Shaping a minibinder against Clostridium sigma-24

The binder covers a mostly helical surface toward the C-terminal end of RNA polymerase subunit sigma-24 from Clostridium, where aromatic and aliphatic side chains lie among arginines. It is a 67-residue minibinder that meets this surface with its second and third helices.

Target sequence: MYFDEVGDGIFNLDEKIAVFENNITLAKDGNKEAFISIIEEYKADLYRMGRTILDNDEDIGDAMQETVLKAYKSLKSLKNLHSFKTWLIKIMVNECNNILRSKKRLVFFNKETDKEEAYIDNYNLEKQPVLEAIKSLELKYREPILLYYYEDLSVKEISKCLGISEGTVKSRLARARFKLFHLLREVRG

Starting binder: MGISLEEAKKRNEKARELAAAARAGDPEAQKYIDELIDEVMEQIQENPEKAQEYFILFLKLLDFKFQ

Predicted structure:
């Protein structure tokens, strides 16, 4: 699933904010072009989330496509436009987790002994040590640190996205920091 | 003693601007980023109360260096 290369033109900061807010209003009324413009602002964020949570490009594409479709259908019901980013991110997290739950059931039925060897090889071959280190974490630590670090969500927003208490978010972030520091301290060279 | 959080944030913004040059091999940009990484890592270990904030800068600097 890929977005079109429709050109956006050039905006200064104040005009960009006004255009974004107008595009949300138009998109809520069904304007497809306005909705595409909004999604383009978050395409990189959605892809990064997919890369971090899921294992392959097909699954990433499926999660992004379903997220875009659900967002398009549900945008009319979004009451607070200032919550758009957190709202969209929650949809994407849910779609990624839906895929993971489906794959976990499939792996259980197949009972394969393949370990996640490809992940370790990617860590050494890719020049993205932070993302690879985050991908090596258990999902319960991975999602909070991804949302906090890359998506700039507050502890409260992460709590809402993941359906866990703020206290749990804080403890998982602290644990993720500890694990990541140990993994990454030697990467600096 | 060590780099303050405010100063680390300011230098992190400059490191972001230098990231492409550093990845292209510019030794001055590489040195700037590497030295800042070391200073931030020291604060993560020495400053538990602000370790989370320094840790975020550390992650960004590694992305600048390697991405």
């Amino acid at each position: 699933m890929y977005f079109d290369e429709v050109g956006d033109g050039i905006f200064n900061l104040d005009e960009k904010i006004a255009v974004f807010e107008n595009n949300i209003t138009l998109a809520k009324d069904g304007n497809k072009e306005a909705f595409i413009s909004i999604i383009e602002e978050y395409k990189a964020d959605l892809y990064r989330m997919g890369r971090t949570i899921l294992d392959n490009d097909e699954d990433i594409g499926d999660a992004m496509q379903e997220t875009v479709l659900k967002a398009y259908k549900s945008l009319k019901s979004l009451k607070n436009l200032h919550s758009f980013k957190t709202w969209l991110i929650k949809i994407m997290v849910n779609e990624c987790n839906n895929i993971l739950r489906s794959k976990k059931r499939l792996v259980f039925f197949n009972k394969e002994t393949d370990k996640e060897e490809a992940y370790i090889d990617n860590y050494n071959l890719e020049k993205q040590p932070v993302l690879e280190a985050i991908k090596s974490l258990e999902l319960k630590y991975r999602e909070p640190i991804l949302l906090y670090y890359y998506e700039d969500l507050s502890v409260k927003e992460i709590s809402k996205c993941l359906g866990i208490s703020e206290g749990t978010v804080k403890s998982r972030l602290a644990r993720a920091r500890f694990k990541l520091f140990h993994l990454l301290r030697e990467v600096r060279g | 003693m060590g780099i303050s959080l405010e100063e680390a944030k300011k230098r992190n913004e400059k490191a972001r601007e230098l990231a492409a040059a550093a990845r292209a091999g510019d030794p001055e940009a590489q040195k700037y980023i590497d030295e800042l990484i070391d200073e931030v890592m020291e604060q993560i270990q020495e400053n538990p109360e602000k370790a989370q904030e320094y840790f975020i800068l550390f992650l960004k600097l590694l992305d600048f260096k390697f991405q």

All structures here are modeled, and every verdict on binding is a prediction from those models, not a measurement. Each mutant is built on the working design, the best so far, and compared with it. Substitutions always refer to the binder.

1. F58R/D63E changes Phe58, which rests against the target's Phe181 and Leu184, and Asp63, which touches the target's Val130 and hydrogen bonds to its Tyr149. The mutant is a much poorer predicted binder. No reliable bound arrangement emerges. A charge on a hydrophobic patch could be costly, as could a longer acid at 63, but the two cannot be separated here.

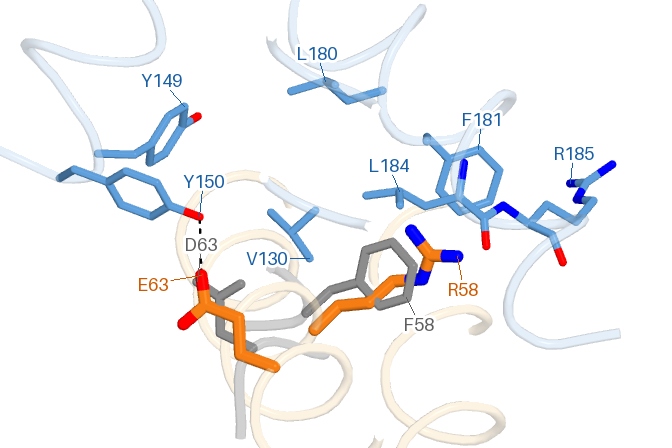
F58R/D63E near the target's Val130, Tyr149, Phe181 and Leu184, with old side chains in gray, new ones in orange and target residues in blue. In every panel, a dashed line is a polar contact in that particular model; only those that persist from model to model count as bonds in the text.

2. M41D/Q52Y replaces Met41, which lies against the target's Phe181, Arg185 and Arg188, and Gln52, which touches its Tyr148 and hydrogen bonds to its Arg177. The calculation disfavors the pair. Asp41 forms salt bridges with both neighboring arginines, while Tyr52 meets Leu173 and Arg177 but loses Tyr148 and the hydrogen bond. The new charge pairs apparently do not cover what is given up.

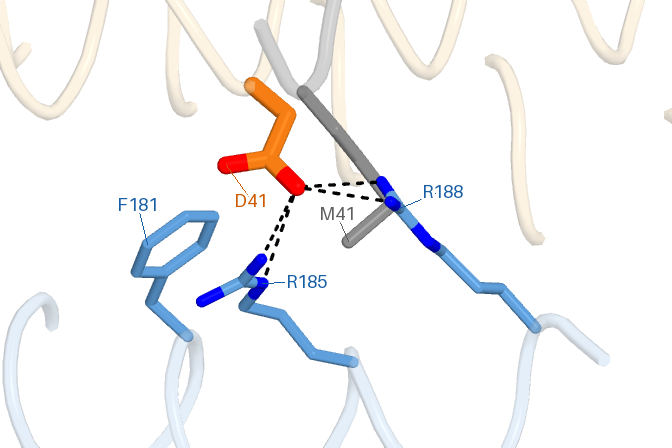
M41D beside the target's Phe181, Arg185 and Arg188.

3. Q52M/D63S alters two hydrogen-bonding residues: Gln52, partnered with the target's Arg177, and Asp63, partnered with its Tyr149. Predicted binding is far poorer. The model cannot place this mutant with confidence. Serine may be too short to stand in for aspartate, though this pair alone cannot assign the blame.

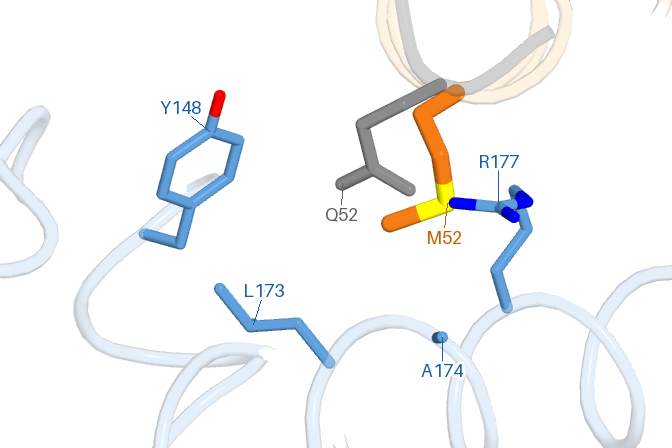
Q52M laid onto the earlier design's pose, with the target's Tyr148, Leu173, Ala174 and Arg177.

4. K60R swaps the lysine that leans on the target's Tyr149 and shares a backbone hydrogen bond with it. This is a poorer predicted binder. Arg60 keeps both interactions and adds a salt bridge to the target's Asp152, so the contacts do not explain the loss.

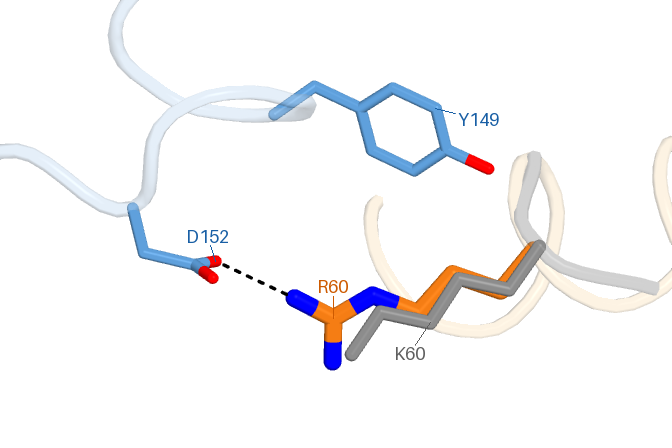
K60R with the target's Tyr149 and Asp152.

5. L59I changes a leucine that touches the target's Val130 and Tyr149 and makes a backbone hydrogen bond with that tyrosine. The mutant is disfavored by the calculation. Ile59 keeps Val130 but trades Tyr149 for Tyr150. Nearby, the binder's Lys60 loses Tyr149 and its Asp63 loses Val130, while its Gln52, Phe55 and Asp63 pick up new contacts with the target's tyrosines. Branching closer to the backbone seems to shift how the whole helix sits.

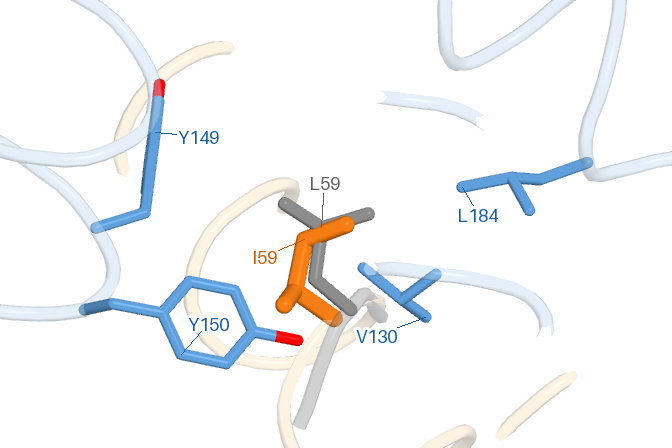
L59I among the target's Val130, Tyr149, Tyr150 and Leu184.

6. Q52M, on its own, replaces the glutamine that touches the target's Tyr148 and hydrogen bonds to its Arg177. The result is a much better predicted binder and becomes the working design. Met52 gives up the hydrogen bond but spans Tyr148, Leu173 and Arg177. A flexible, nonpolar chain probably suits a site lined by a ring, a leucine and an arginine's hydrocarbon stem. This also points to D63S as the damaging substitution in mutant 3.

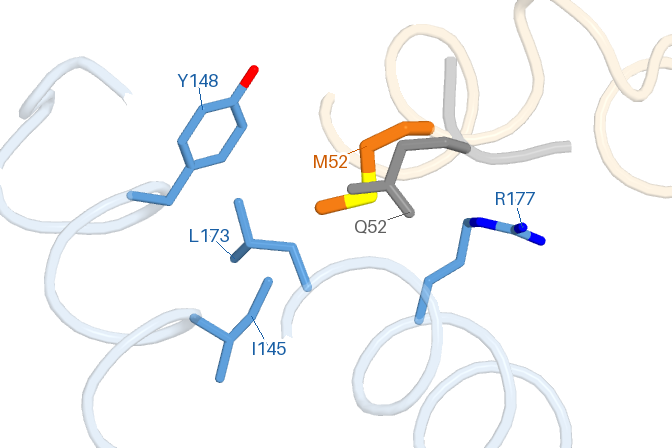
Q52M with the target's Ile145, Tyr148, Leu173 and Arg177.

7. F58W/D63E enlarges Phe58, which contacts the target's Phe181 and Leu184, and lengthens Asp63, which sits against its Val130 and Tyr149 and hydrogen bonds to the latter. The calculation strongly disfavors this mutant. It finds no dependable docking position. Tryptophan might crowd the patch, but D63E, shared with mutant 1, could equally be responsible.

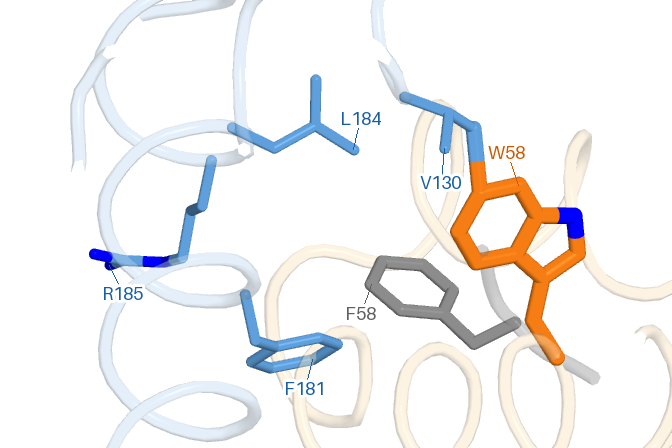
F58W facing the target's Val130, Phe181, Leu184 and Arg185.

8. F55N/K60R changes Phe55, nestled among the target's Arg177, Leu180 and Phe181, along with Lys60 beside its Tyr149. Predicted binding falls sharply, and the binder's placement becomes uncertain. K60R was already unfavorable alone, and exchanging a large ring for a small polar amide plausibly adds to the damage.

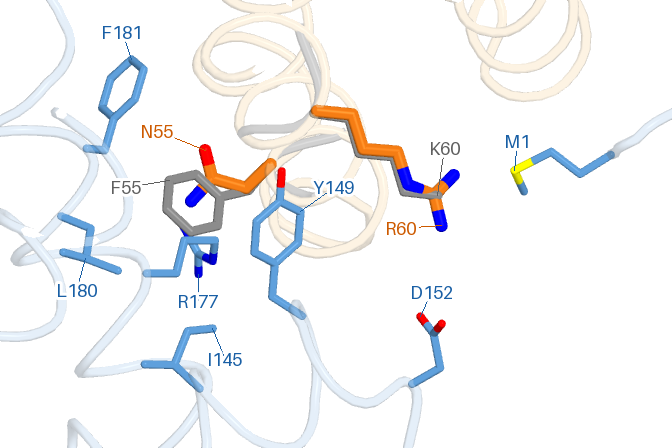
F55N/K60R laid onto the earlier design's pose, with target residues including Tyr149, Asp152, Arg177, Leu180 and Phe181.

9. M52V/L62I substitutes Met52, in contact with the target's Tyr148, Leu173 and Arg177, and Leu62, which bridges its Val130 and Leu184. The pair makes a far poorer predicted binder. Val52 no longer reaches Leu173, Ile62 exchanges Leu184 for Pro129, and the binder's Ala51 loses Arg177. Both new residues are hydrophobic, so reach and shape are the likely problems.

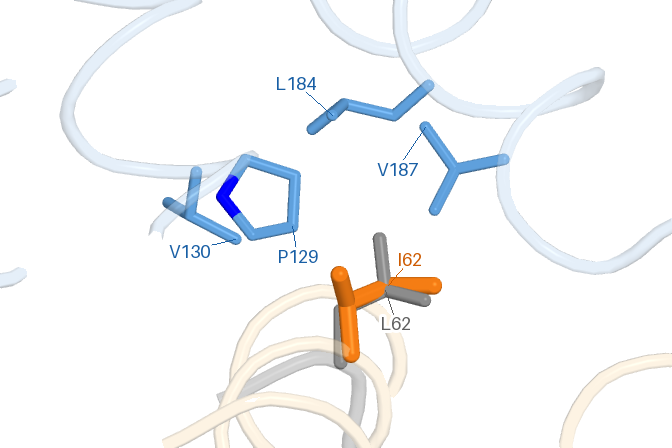
L62I near the target's Pro129, Val130, Leu184 and Val187.

10. Q45W/F66V replaces Gln45, next to the target's Phe181, and Phe66, which covers its Pro129 and Val187. This mutant is heavily disfavored by the calculation. Trp45 makes no lasting contact with the target, while Val66 touches Lys127 and Pro129 but loses Val187. Either loss of packing could account for the result.

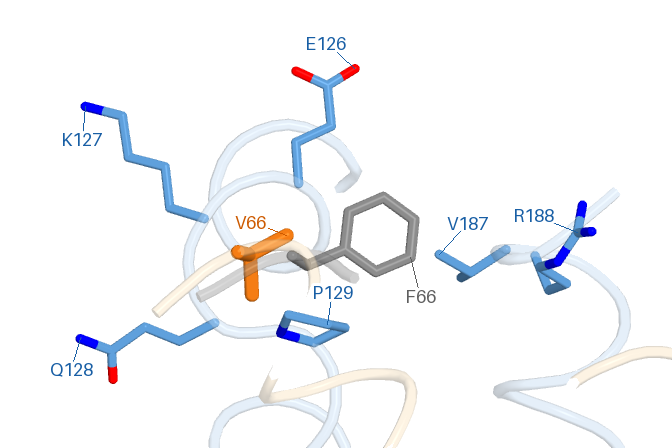
F66V with target residues including Lys127, Pro129 and Val187.

11. M41E/D63E puts glutamate in place of Met41, now against the target's Phe181 and Arg185, and of Asp63, the hydrogen-bond partner of its Tyr149. The mutant is a much poorer predicted binder, with no trustworthy model of the complex. An acid may be unwelcome beside Phe181, but the presence of D63E again prevents a clean reading.

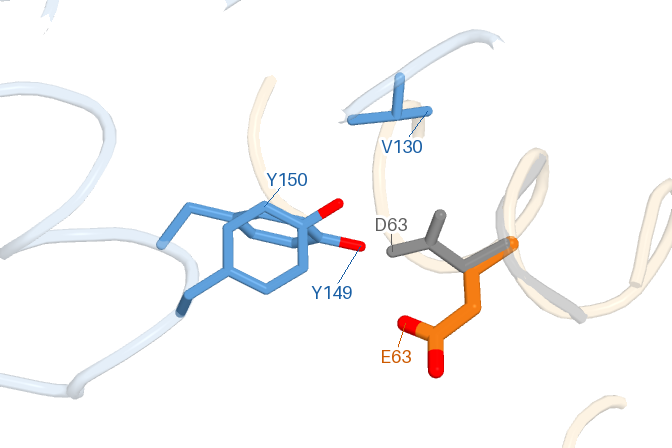
D63E laid onto the earlier design's pose, with the target's Val130, Tyr149 and Tyr150.

12. D38E/K65W alters two residues that hold the target's Arg188: Asp38 through a salt bridge, and Lys65 through a hydrogen bond to its backbone. The calculation rates the pair far lower and settles on no clear binding mode. Tryptophan lacks lysine's flexible amine, and glutamate moves the charge outward, so either could loosen this end of the interface.

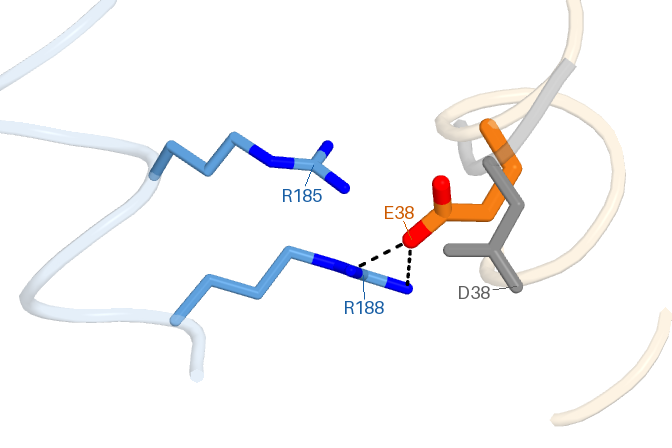
D38E beside the target's Arg185 and Arg188.

13. M52I/K65N changes Met52, spanning the target's Tyr148, Leu173 and Arg177, and Lys65, bonded to the backbone of its Arg188. Predicted binding is again much poorer. Ile52 misses Leu173, just as valine did, and Asn65 has no persistent target contact. Both side chains may simply be too short.

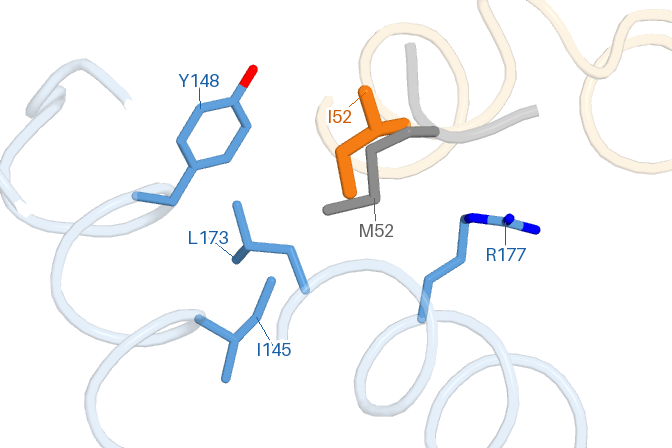
M52I with the target's Ile145, Tyr148, Leu173 and Arg177.

14. E13F/D63E combines a substitution at Glu13, a first-helix residue with no stable target contact, with one at Asp63, beside the target's Val130 and Tyr149. The mutant is strongly disfavored by the calculation, which cannot position it reliably. Every mutant carrying D63E has behaved this way, suggesting that the extra methylene upsets the fit at Tyr149. Still, D63E is never tested alone, and Phe13 could disturb the binder's own fold.

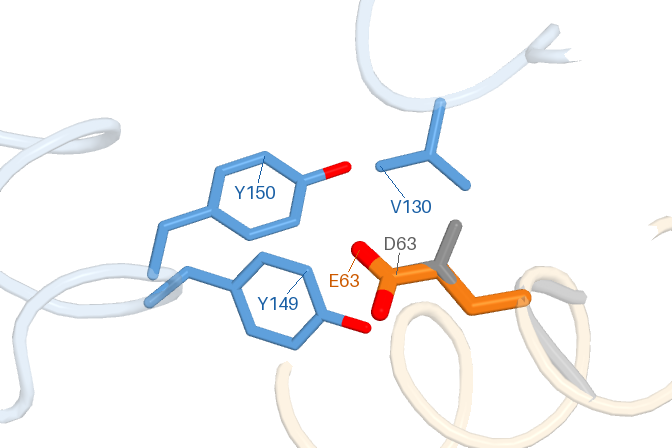
D63E laid onto the earlier design's pose, near the target's Val130, Tyr149 and Tyr150.

15. Q30A trims a second-helix glutamine that makes no regular contact with the target. Predicted binding is essentially unchanged, and the working design keeps Gln30. Ala30 also stays clear of the target, which probably explains the indifference.

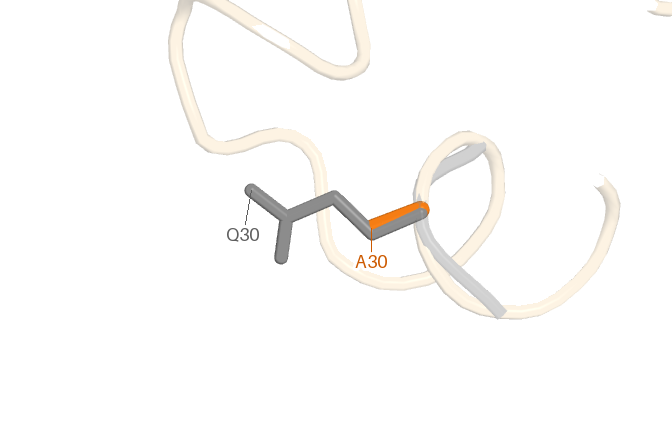
Q30A, with no target residue close enough to be drawn.

16. I44V/Q45L changes neighboring residues that both touch the target's Phe181. The calculation favors this mutant, and both substitutions join Met52 in the working design. Val44 and Leu45 each keep the contact with Phe181. Leucine may give the ring a better nonpolar partner than glutamine did, but neither substitution is tested alone, so the credit belongs to the pair.

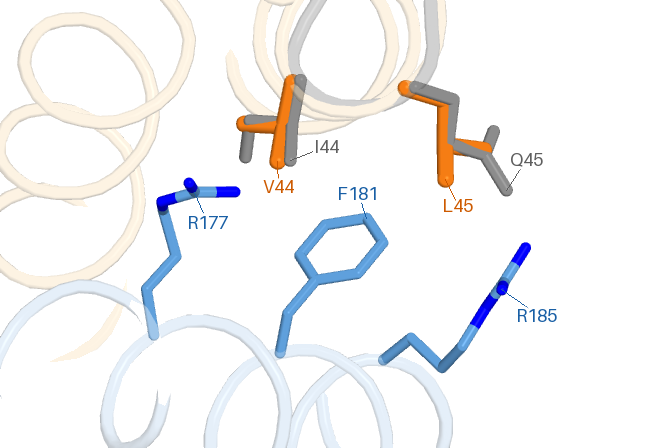
I44V/Q45L with the target's Arg177, Phe181 and Arg185.

17. L45Q/M52E restores glutamine in place of Leu45, against the target's Phe181, and puts an acid in place of Met52, against its Tyr148, Leu173 and Arg177. This is a far poorer predicted binder. Gln45 still touches Phe181. Glu52 keeps Leu173, forms a salt bridge with Arg177 and hydrogen bonds to the backbone of Ala174, but loses Tyr148. The added polar bonds seem not to repay the nonpolar packing lost across the two sites.

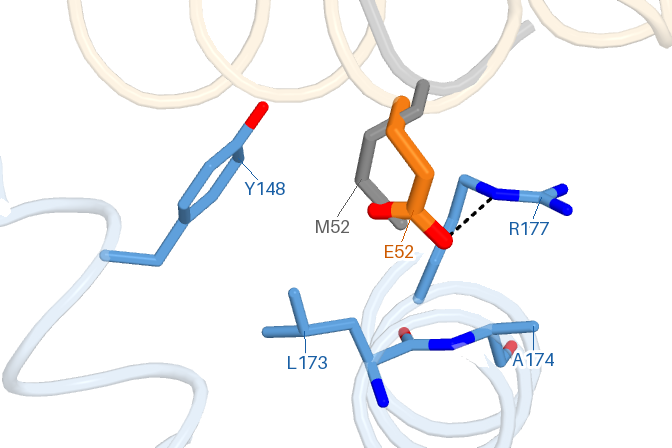
M52E with the target's Tyr148, Leu173, Ala174 and Arg177.

The best design overall is mutant 16, carrying I44V/Q45L/Q52M. It is a much better predicted binder than the starting design, and its interface is modeled with confidence.

Final binder: MGISLEEAKKRNEKARELAAAARAGDPEAQKYIDELIDEVMEQVLENPEKAMEYFILFLKLLDFKFQ

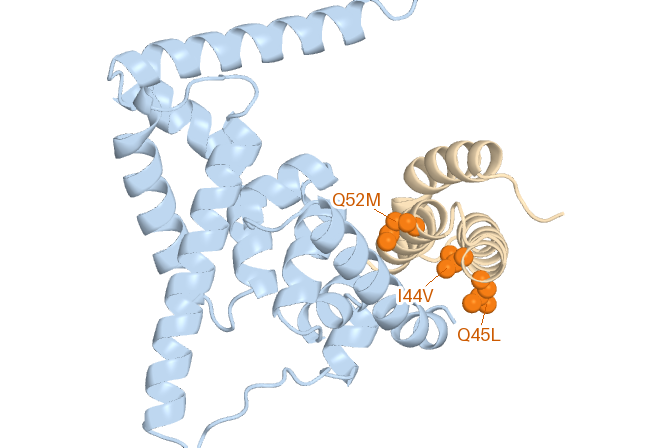
The whole final complex, with the target in pale blue, the binder in pale orange and the side chains that differ from the start as orange spheres.

For this target, the predictions favor a well-fitted hydrophobic face held by a few polar contacts. The clearest preference is at binder position 52, where methionine alone among the residues tried touches the target's Tyr148, Leu173 and Arg177 together. Around the target's Phe181, the favored design has the nonpolar Met41, Val44 and Leu45 and the aromatic Phe55 and Phe58. Leucine is preferred to isoleucine at binder position 59, against the target's Val130 and Tyr149. The binder's Leu62 and Phe66 extend the packing to the target's Leu184, Pro129 and Val187, though the evidence for keeping them, like that for Phe55 and Phe58, comes only from paired substitutions.

Among the binder's polar residues, the calculations support keeping Asp63 and Lys60 at the target's Tyr149 and, more tentatively, Asp38 and Lys65 at its Arg188. They argue against shortening or lengthening the side chain at 63, against beta-branched residues at 52, 59 and perhaps 62, and against chasing the target's charges: every mutant modeled with a new salt bridge is a poorer predicted binder.